Side-chain changes in a nanobody against a tick lipocalin

The target is a putative group I salivary lipocalin from Rhipicephalus.

Target sequence: MRAEALFVVFVFFVDVRGAPLKDLIDALNTTRPIWLYKQSYEHSPEAVGRTCVYWNKKDLSSSSYVFDYTFKQKGHYHTDQKTQAELSNMSGAGIMDVTYKREKVEPTQVYYTLDKWSPNEKCFILTRNVNGYYACDLYVWDENAKPGAHGTCDARYKEICGEGPTVFSEDECK

Starting nanobody, numbered sequentially along the chain: DVQLQASGGGSVQAGGSLRLSCVASQNILLFEWLGWYRQVPGSQRERVALILGGLTGYAGSVEGRFTISRDNAKNSIYLQMNNLKPEDSAVYYCRAGSGKSYWGQGTQVTVSS

Structure prediction before any mutation:
């Protein structure tokens, strides 16, 4: 379906404009961890049960983001070093396409659209299109990864994606 | 397993047009994104067009001249290339993905002065 058809049905809940590339670059520009705080969808079977997911920036430009991708699964931390992402502007929206490494298989390519960056709360929302449905990740900078510190991102997340599993806790991930 | 079959390449004079086609072995509605890439020898593949949900987008070098589209009934993705320039000469690849991604085989486009 084209964006025009979606405007009739989803114009107030699915922001087809997205936030601009400048906001995406700003959202990624930290040397401290960026935590995956909430996620509205179940990932692939091999990713089930991942918690304490975070990114550490290794390089950032107007067109490129390189980061270490770390997660906890079955009590163990795993890090994929130098995960590559391309940043671009498409129709006014900031797009991040990430190539996730996978052992023994072809890498997984995921395209995200930036929905929201809150510079005051240090939080942002990335969206995907999963089988025709919007799906959300809520990311929070390390210094704000706690309850009550990202209320506008929490509200926006609930508005567009509803509830989803929390994949971060201070007790487990500290 | 998913297969993508690209076709429609050829030789054309500058200012001419070509239409590339890519047929998928599965329902293209199951892909999160669909795209066209090109590669000049000695360079990395460059994304020239993308369908991502309800958005379409183009590299700046082709915007206004190229149009990506799809025909869901034919499981096909198209790239209409108008006002071609010699710098558009490349091997063109379709690509699609939903987590995993798949490449079509290349189709050569050659634009002469």
């Amino acid at each position: 379906m084209r964006a025009e058809a979606l405007f009739v049905v989803f114009v107030f809940f699915v922001d087809v404009r997205g936030a601009p590339l400048k906001d995406l670059i700003d959202a990624l520009n930290t040397t401290r961890p960026i935590w995956l705080y909430k996620q509205s969808y179940e990932h692939s079977p091999e990713a089930v049960g991942r918690t304490c997911v975070y990114w550490n920036k290794k390089d950032l430009s107007s067109s490129s983001y390189v980061f270490d991708y770390t997660f906890k699964q079955k009590g163990h931390y795993h890090t994929d070093q130098k995960t590559q992402a391309e940043l671009s502007n498409m129709s006014g929206a900031g797009i991040m396409d990430v190539t996730y490494k996978r052992e023994k298989v072809e890498p997984t390519q995921v395209y995200y659209t930036l929905d929201k960056w809150s510079p005051n709360e240090k939080c942002f929302i990335l969206t995907r299109n999963v089988n025709g449905y919007y799906a959300c990740d809520l990311y929070v900078w390390d210094e704000n990864a706690k309850p009550g510190a990202h209320g506008t991102c929490d509200a926006r997340y609930k508005e567009i994606c509803g509830e989803g599993p929390t994949v971060f806790s201070e007790d487990e991930c500290k | 397993d998913v297969q993508l079959q690209a076709s429609g390449g050829g030789s054309v004079q500058a200012g001419g047009s070509l239409r590339l086609s890519c047929v998928a072995s599965q329902n293209i509605l199951l892909f999160e994104w669909l795209g066209w890439y090109r590669q000049v020898p000695g360079s990395q593949r460059e994304r020239v067009a993308l369908i991502l949900g309800g958005l379409t987008g183009y590299a700046g070098s082709v915007e206004g001249r190229f149009t990506i589209s799809r025909d869901n009934a034919k499981n096909s993705i198209y790239l209409q290339m108008n006002n071609l320039k010699p710098e558009d000469s490349a091997v063109y690849y379709c690509r699609a993905g939903s987590g995993k991604s798949y490449w079509g085989q290349g189709t050569q486009v050659t634009v002469s002065s």

All structures and effects on binding described here come from a prediction model, with none measured in a laboratory.

The first step is G54S+K100R, and its predicted outcome is a gain in binding. In the binder's CDR3, K100 only grazes target R102 and T108, whereas R100 rests against target E106, a plausible partner for a positive side chain. In CDR2, S54 brushes target Y134, and the Y58 backbone gains hydrogen bonding to target S91, although L50 leaves target M90. Neither change can be credited alone, and this variant becomes the parent, the design that further changes build on.

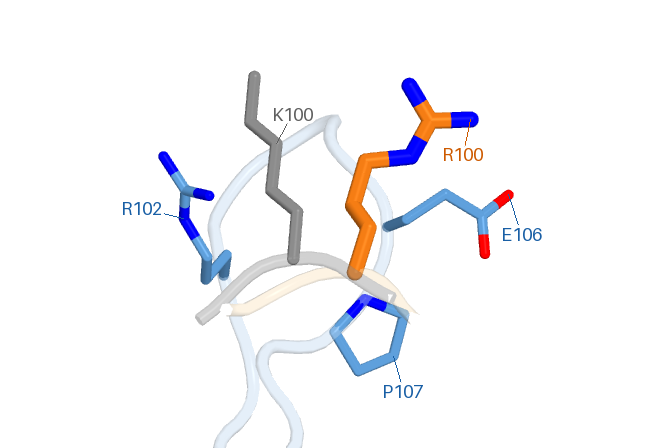
K100R beside target R102, E106 and P107, with the old side chain in gray, the new one in orange and target residues in blue. These views use one predicted model apiece and draw its polar contacts as dashes; the text counts only contacts that most of the models share.

Modeling suggests that with W33L+G53A+S101G the binder loses much of its affinity. In the parent, W33 lies against target Q109 and Y111, while G53 and S101 skim target N129 and Q109. The variant cannot be placed reliably, so losing the aromatic ring at position 33 is only one possible cause. The parent stays.

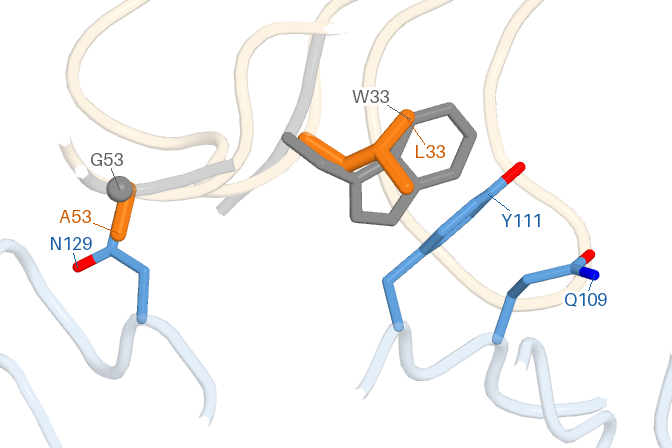
W33L and G53A overlaid on the parent's pose, with target Q109, Y111 and N129.

Once L50F+L55K is introduced, the binder is expected to bind more loosely. Its F50 keeps the leucine's contact with target Y111 and adds M90. K55 trades a faint touch on target T113 for contact with M90 and hydrogen bonds to the backbone of V16 and R17. However, the binder shifts, and its Y58 and E63 lose their hydrogen bonds to target S91, which may outweigh the additions. Both changes are dropped.

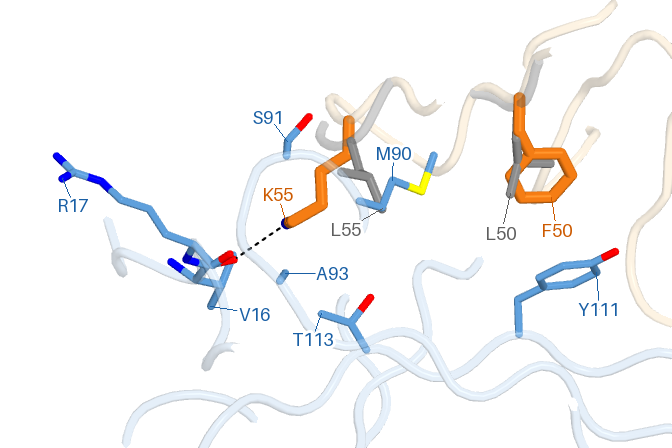
L50F and L55K with the parent overlaid on the new pose, near target V16, R17, M90, S91 and Y111.

The computed outcome of L52R+S54F is a loss of binding. Binder L52 leans on target Y111, while R52 reaches along target T127, R128 and N129 and hydrogen-bonds to T113, T127 and N129. F54 loses the serine's light touch on target Y134. Perhaps the new polar contacts fail to repay giving up a hydrophobic one and placing a positive charge beside target R128. The parent is kept.

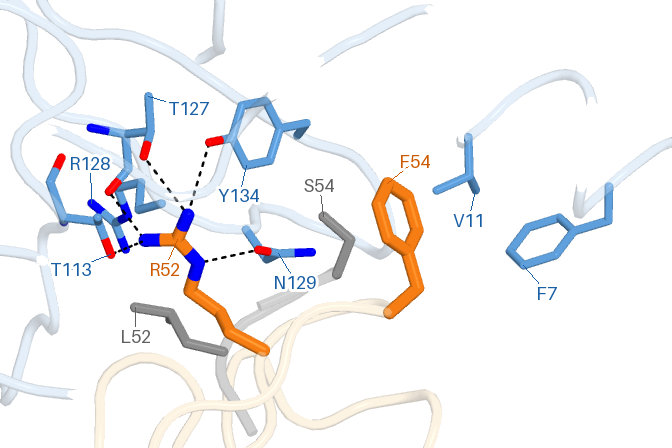
L52R and S54F among target residues including T113, T127, R128, N129 and Y134.

With W33F+Y58V, modeling indicates that the binder gains affinity. Its smaller F33 ring keeps target Y111 and releases Q109, and V58 holds target S91 through the backbone just as the tyrosine does. Nearby, binder E32 gains a hydrogen bond to the backbone of target Y111, L50 moves from that residue to target M90, and Y37 and R47 lose their contacts with it. This rearrangement may be what helps, and the pair enters the parent.

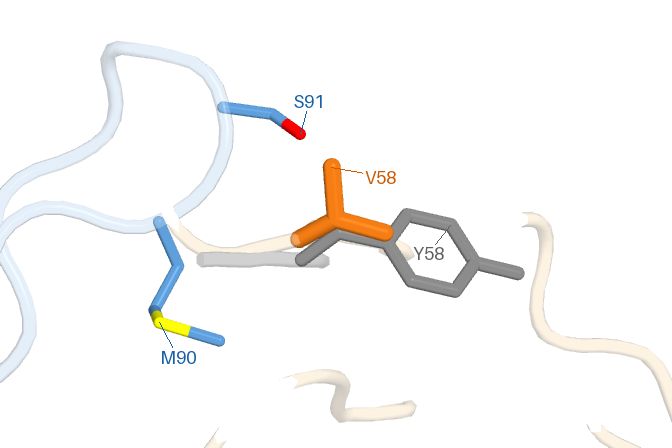
Y58V next to target M90 and S91.

Carrying G57N+R95I, the binder is predicted to bind far more loosely. The parent's R95 lies against target Y111 and hydrogen-bonds to it, which an isoleucine side chain cannot do, and I95 meets target Q109 instead. N57 presses on target M90, which the glycine only skims. The binder shifts and makes some new contacts, but its E32 loses target Y111 and its R47 loses target M90. Either change could be responsible, and neither is kept.

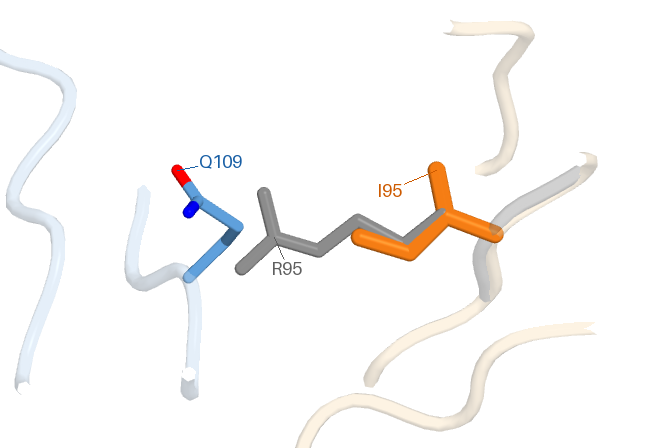
R95I near target Q109, with the parent overlaid on the new pose.

For E32V+S54I+G99K, the modeled result is a loss of binding. Valine gives up binder E32's salt bridge with target R128 and its hydrogen bond to the Y111 backbone. K99 preserves the backbone pairing with target Q109 but brings a positive charge close to target R102, and I54 has no lasting contact. Poorer charge matching is a reasonable inference, and the parent stands.

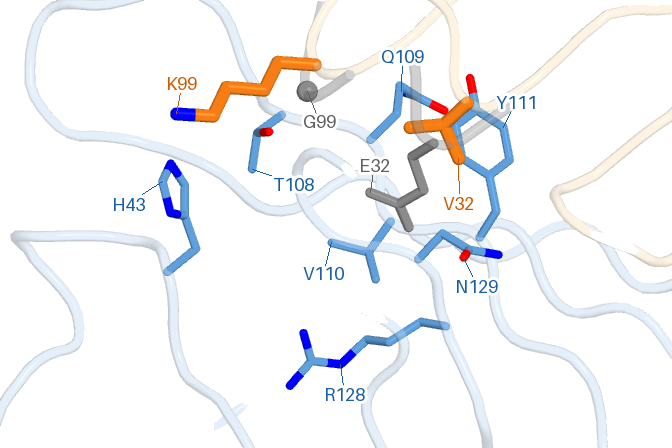
E32V and G99K with target residues including Q109, Y111, R128 and N129.

The model suggests that upon E32Q+V58S+G99E the binder loses a great deal of affinity. In the parent, these positions hold target R128, S91 and Q109, respectively. Glutamine lacks the charge for a salt bridge, and glutamate may disturb a backbone shape that glycine allows, but there is no trustworthy complex to check either idea against. The changes are discarded.

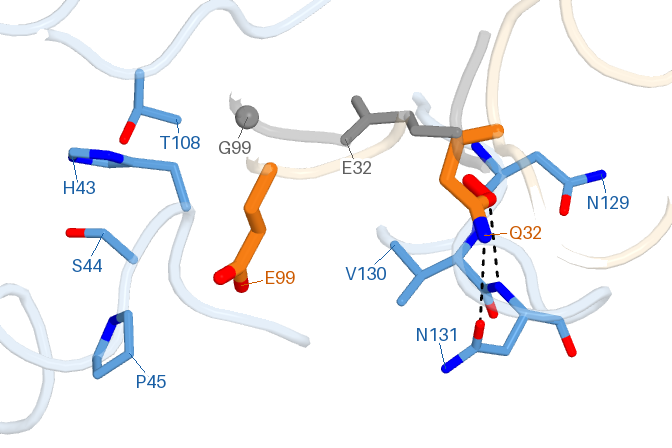
E32Q and G99E with target residues including H43, T108, N129 and V130.

Once L50K+G99R+S101Y is in place, the binder is expected to hold the target much more weakly. The parent's L50 sits against target M90 and I95, a hydrophobic patch ill suited to lysine. Its G99 and S101 are small residues that hydrogen-bond to target Q109 and Y111, where bulk may be hard to fit. The variant has no dependable placement to separate these effects, and the parent remains.

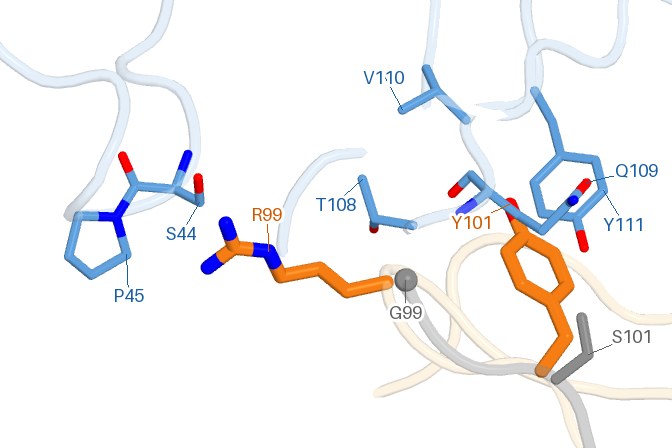
G99R and S101Y overlaid on the parent's pose, near target T108, Q109, V110 and Y111.

The predicted outcome of E32V+G57Q is a large loss of binding. Valine again removes the binder's acidic partner for target R128, and glutamine adds bulk close to target M90 and S91. No convincing complex emerges. Since the earlier E32V variant still docks, G57Q may add to the damage, although the accompanying changes differ. Neither is carried forward.

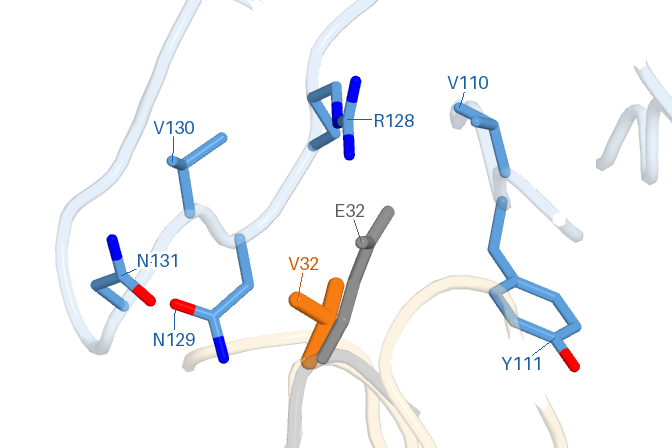
E32V overlaid on the parent's pose, near target Y111, R128, N129 and V130.

Modeling suggests that with L29A+L34M+S101T the binder gains affinity. Its T101 rests against target Y111 where the serine makes a hydrogen bond, so the added methyl group may suit the aromatic surface. A29 gives up faint contacts with target N131 and G132, and position 34 has no steady contact before or after. Binder E32 and L55 also lose some packing, so the contacts explain little of the gain. This variant is the new parent.

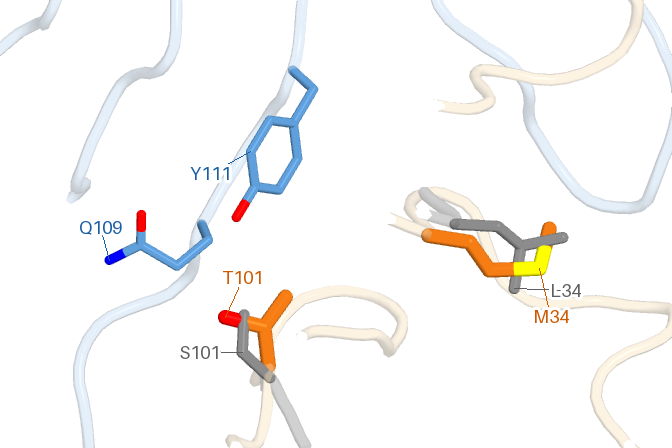
S101T and L34M, shown with target Q109 and Y111.

With L30D+V58Y+R100K, the binder is computed to bind more tightly. Positions 58 and 100 return to their starting residues and keep their contacts, the backbone bonding to target S91 and the salt bridge with target E106. D30, like the leucine, only grazes target N131. The visible gain is indirect, as framework E63 settles against target S91 and hydrogen-bonds to it, and cannot be traced to one change. All three join the parent.

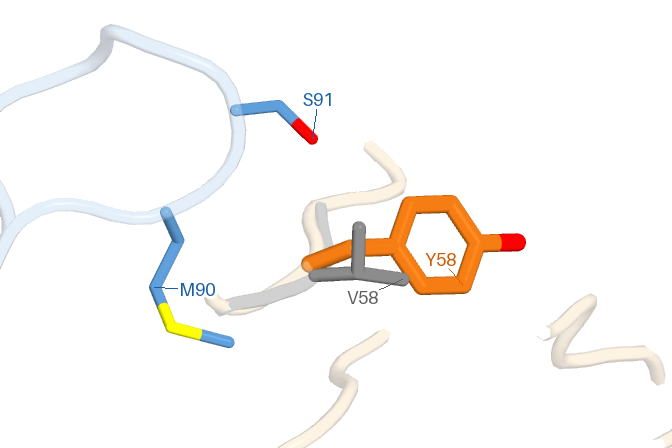
V58Y beside target M90 and S91.

The expected result of R95M+K100E is a loss of binding. Binder K100's salt bridge with target E106 disappears, leaving E100 just brushing target T108. M95 makes firmer contact with target Y111 than the arginine does, but binder T101 loses that residue and L55 loses target T113. Contacts gained elsewhere do not appear to compensate. The charge reversal is a likely contributor, and the parent is unchanged.

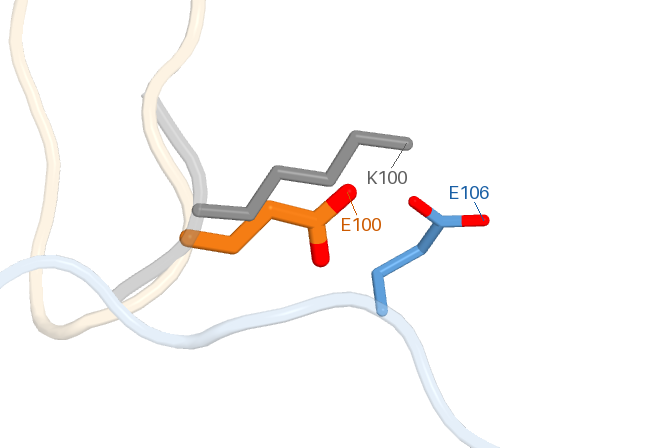
K100E with target E106.

Upon F31I+G99K, the model has the binder losing much of its affinity. Its I31 drops a marginal contact with target N129, while K99 keeps the backbone bond to target Q109 and adds contact with T108. These small differences do not explain so large a loss, though altered loop shapes might. Both changes are left out.

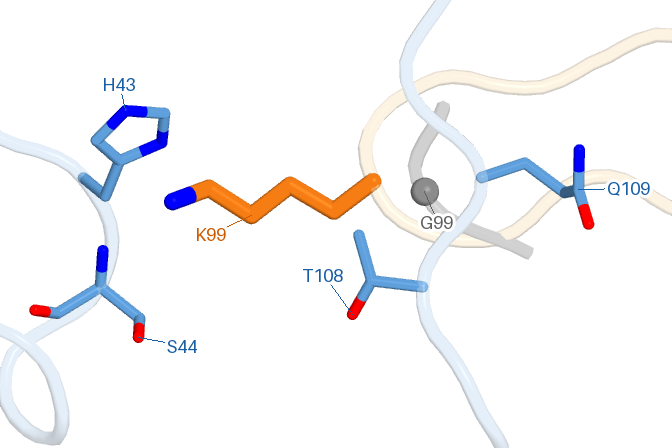
G99K among target H43, S44, T108 and Q109.

Once D30S+L55Y+G57Q is made, the binder is predicted to bind far more loosely. The parent's D30 is peripheral, but L55 rests on target T113 and G57 lies close to target M90 and S91. Larger residues could crowd this part of CDR2, though the variant's placement is too uncertain to tell. The parent is retained.

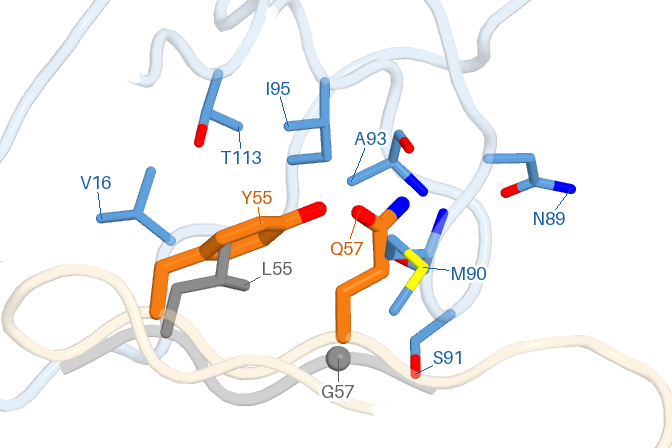
L55Y and G57Q overlaid on the parent's pose, near target M90, S91, I95 and T113.

The best design is the parent from the twelfth step. It carries L29A+L30D+W33F+L34M+G54S+S101T relative to the start and is predicted to bind far better, with a confidently modeled interface.

Final sequence: DVQLQASGGGSVQAGGSLRLSCVASQNIADFEFMGWYRQVPGSQRERVALILGSLTGYAGSVEGRFTISRDNAKNSIYLQMNNLKPEDSAVYYCRAGSGKTYWGQGTQVTVSS

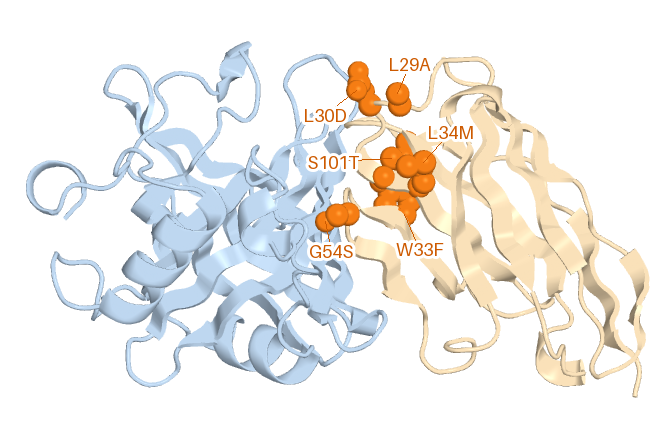
The whole final complex, with the target in pale blue, the binder in pale orange and side chains that differ from the start as orange spheres.

The predictions favor a hydrophobic center of moderately sized side chains. Binder F33, L52 and T101 gather on target Y111, L50 covers target M90 and I95, and L55 meets target T113. Around this they favor matched charges: an acid at binder 32 for target R128, arginine at 47 for target D97 and S88, and lysine or arginine at 100 for target E106. Backbone hydrogen bonds join binder G99 to target Q109 and binder 58, as tyrosine or valine, to target S91, which binder E63 also holds.

Because every step combines changes, the warnings are inferences. Every variant replacing binder E32, G57, R95 or G99 is predicted to bind worse, as is every one putting a larger or charged residue in place of L50, L52 or L55. The predictions therefore favor keeping those residues and a ring at 33, avoiding an acid at 100, and passing up new polar contacts that cost the binder its hold on target S91 or Y111.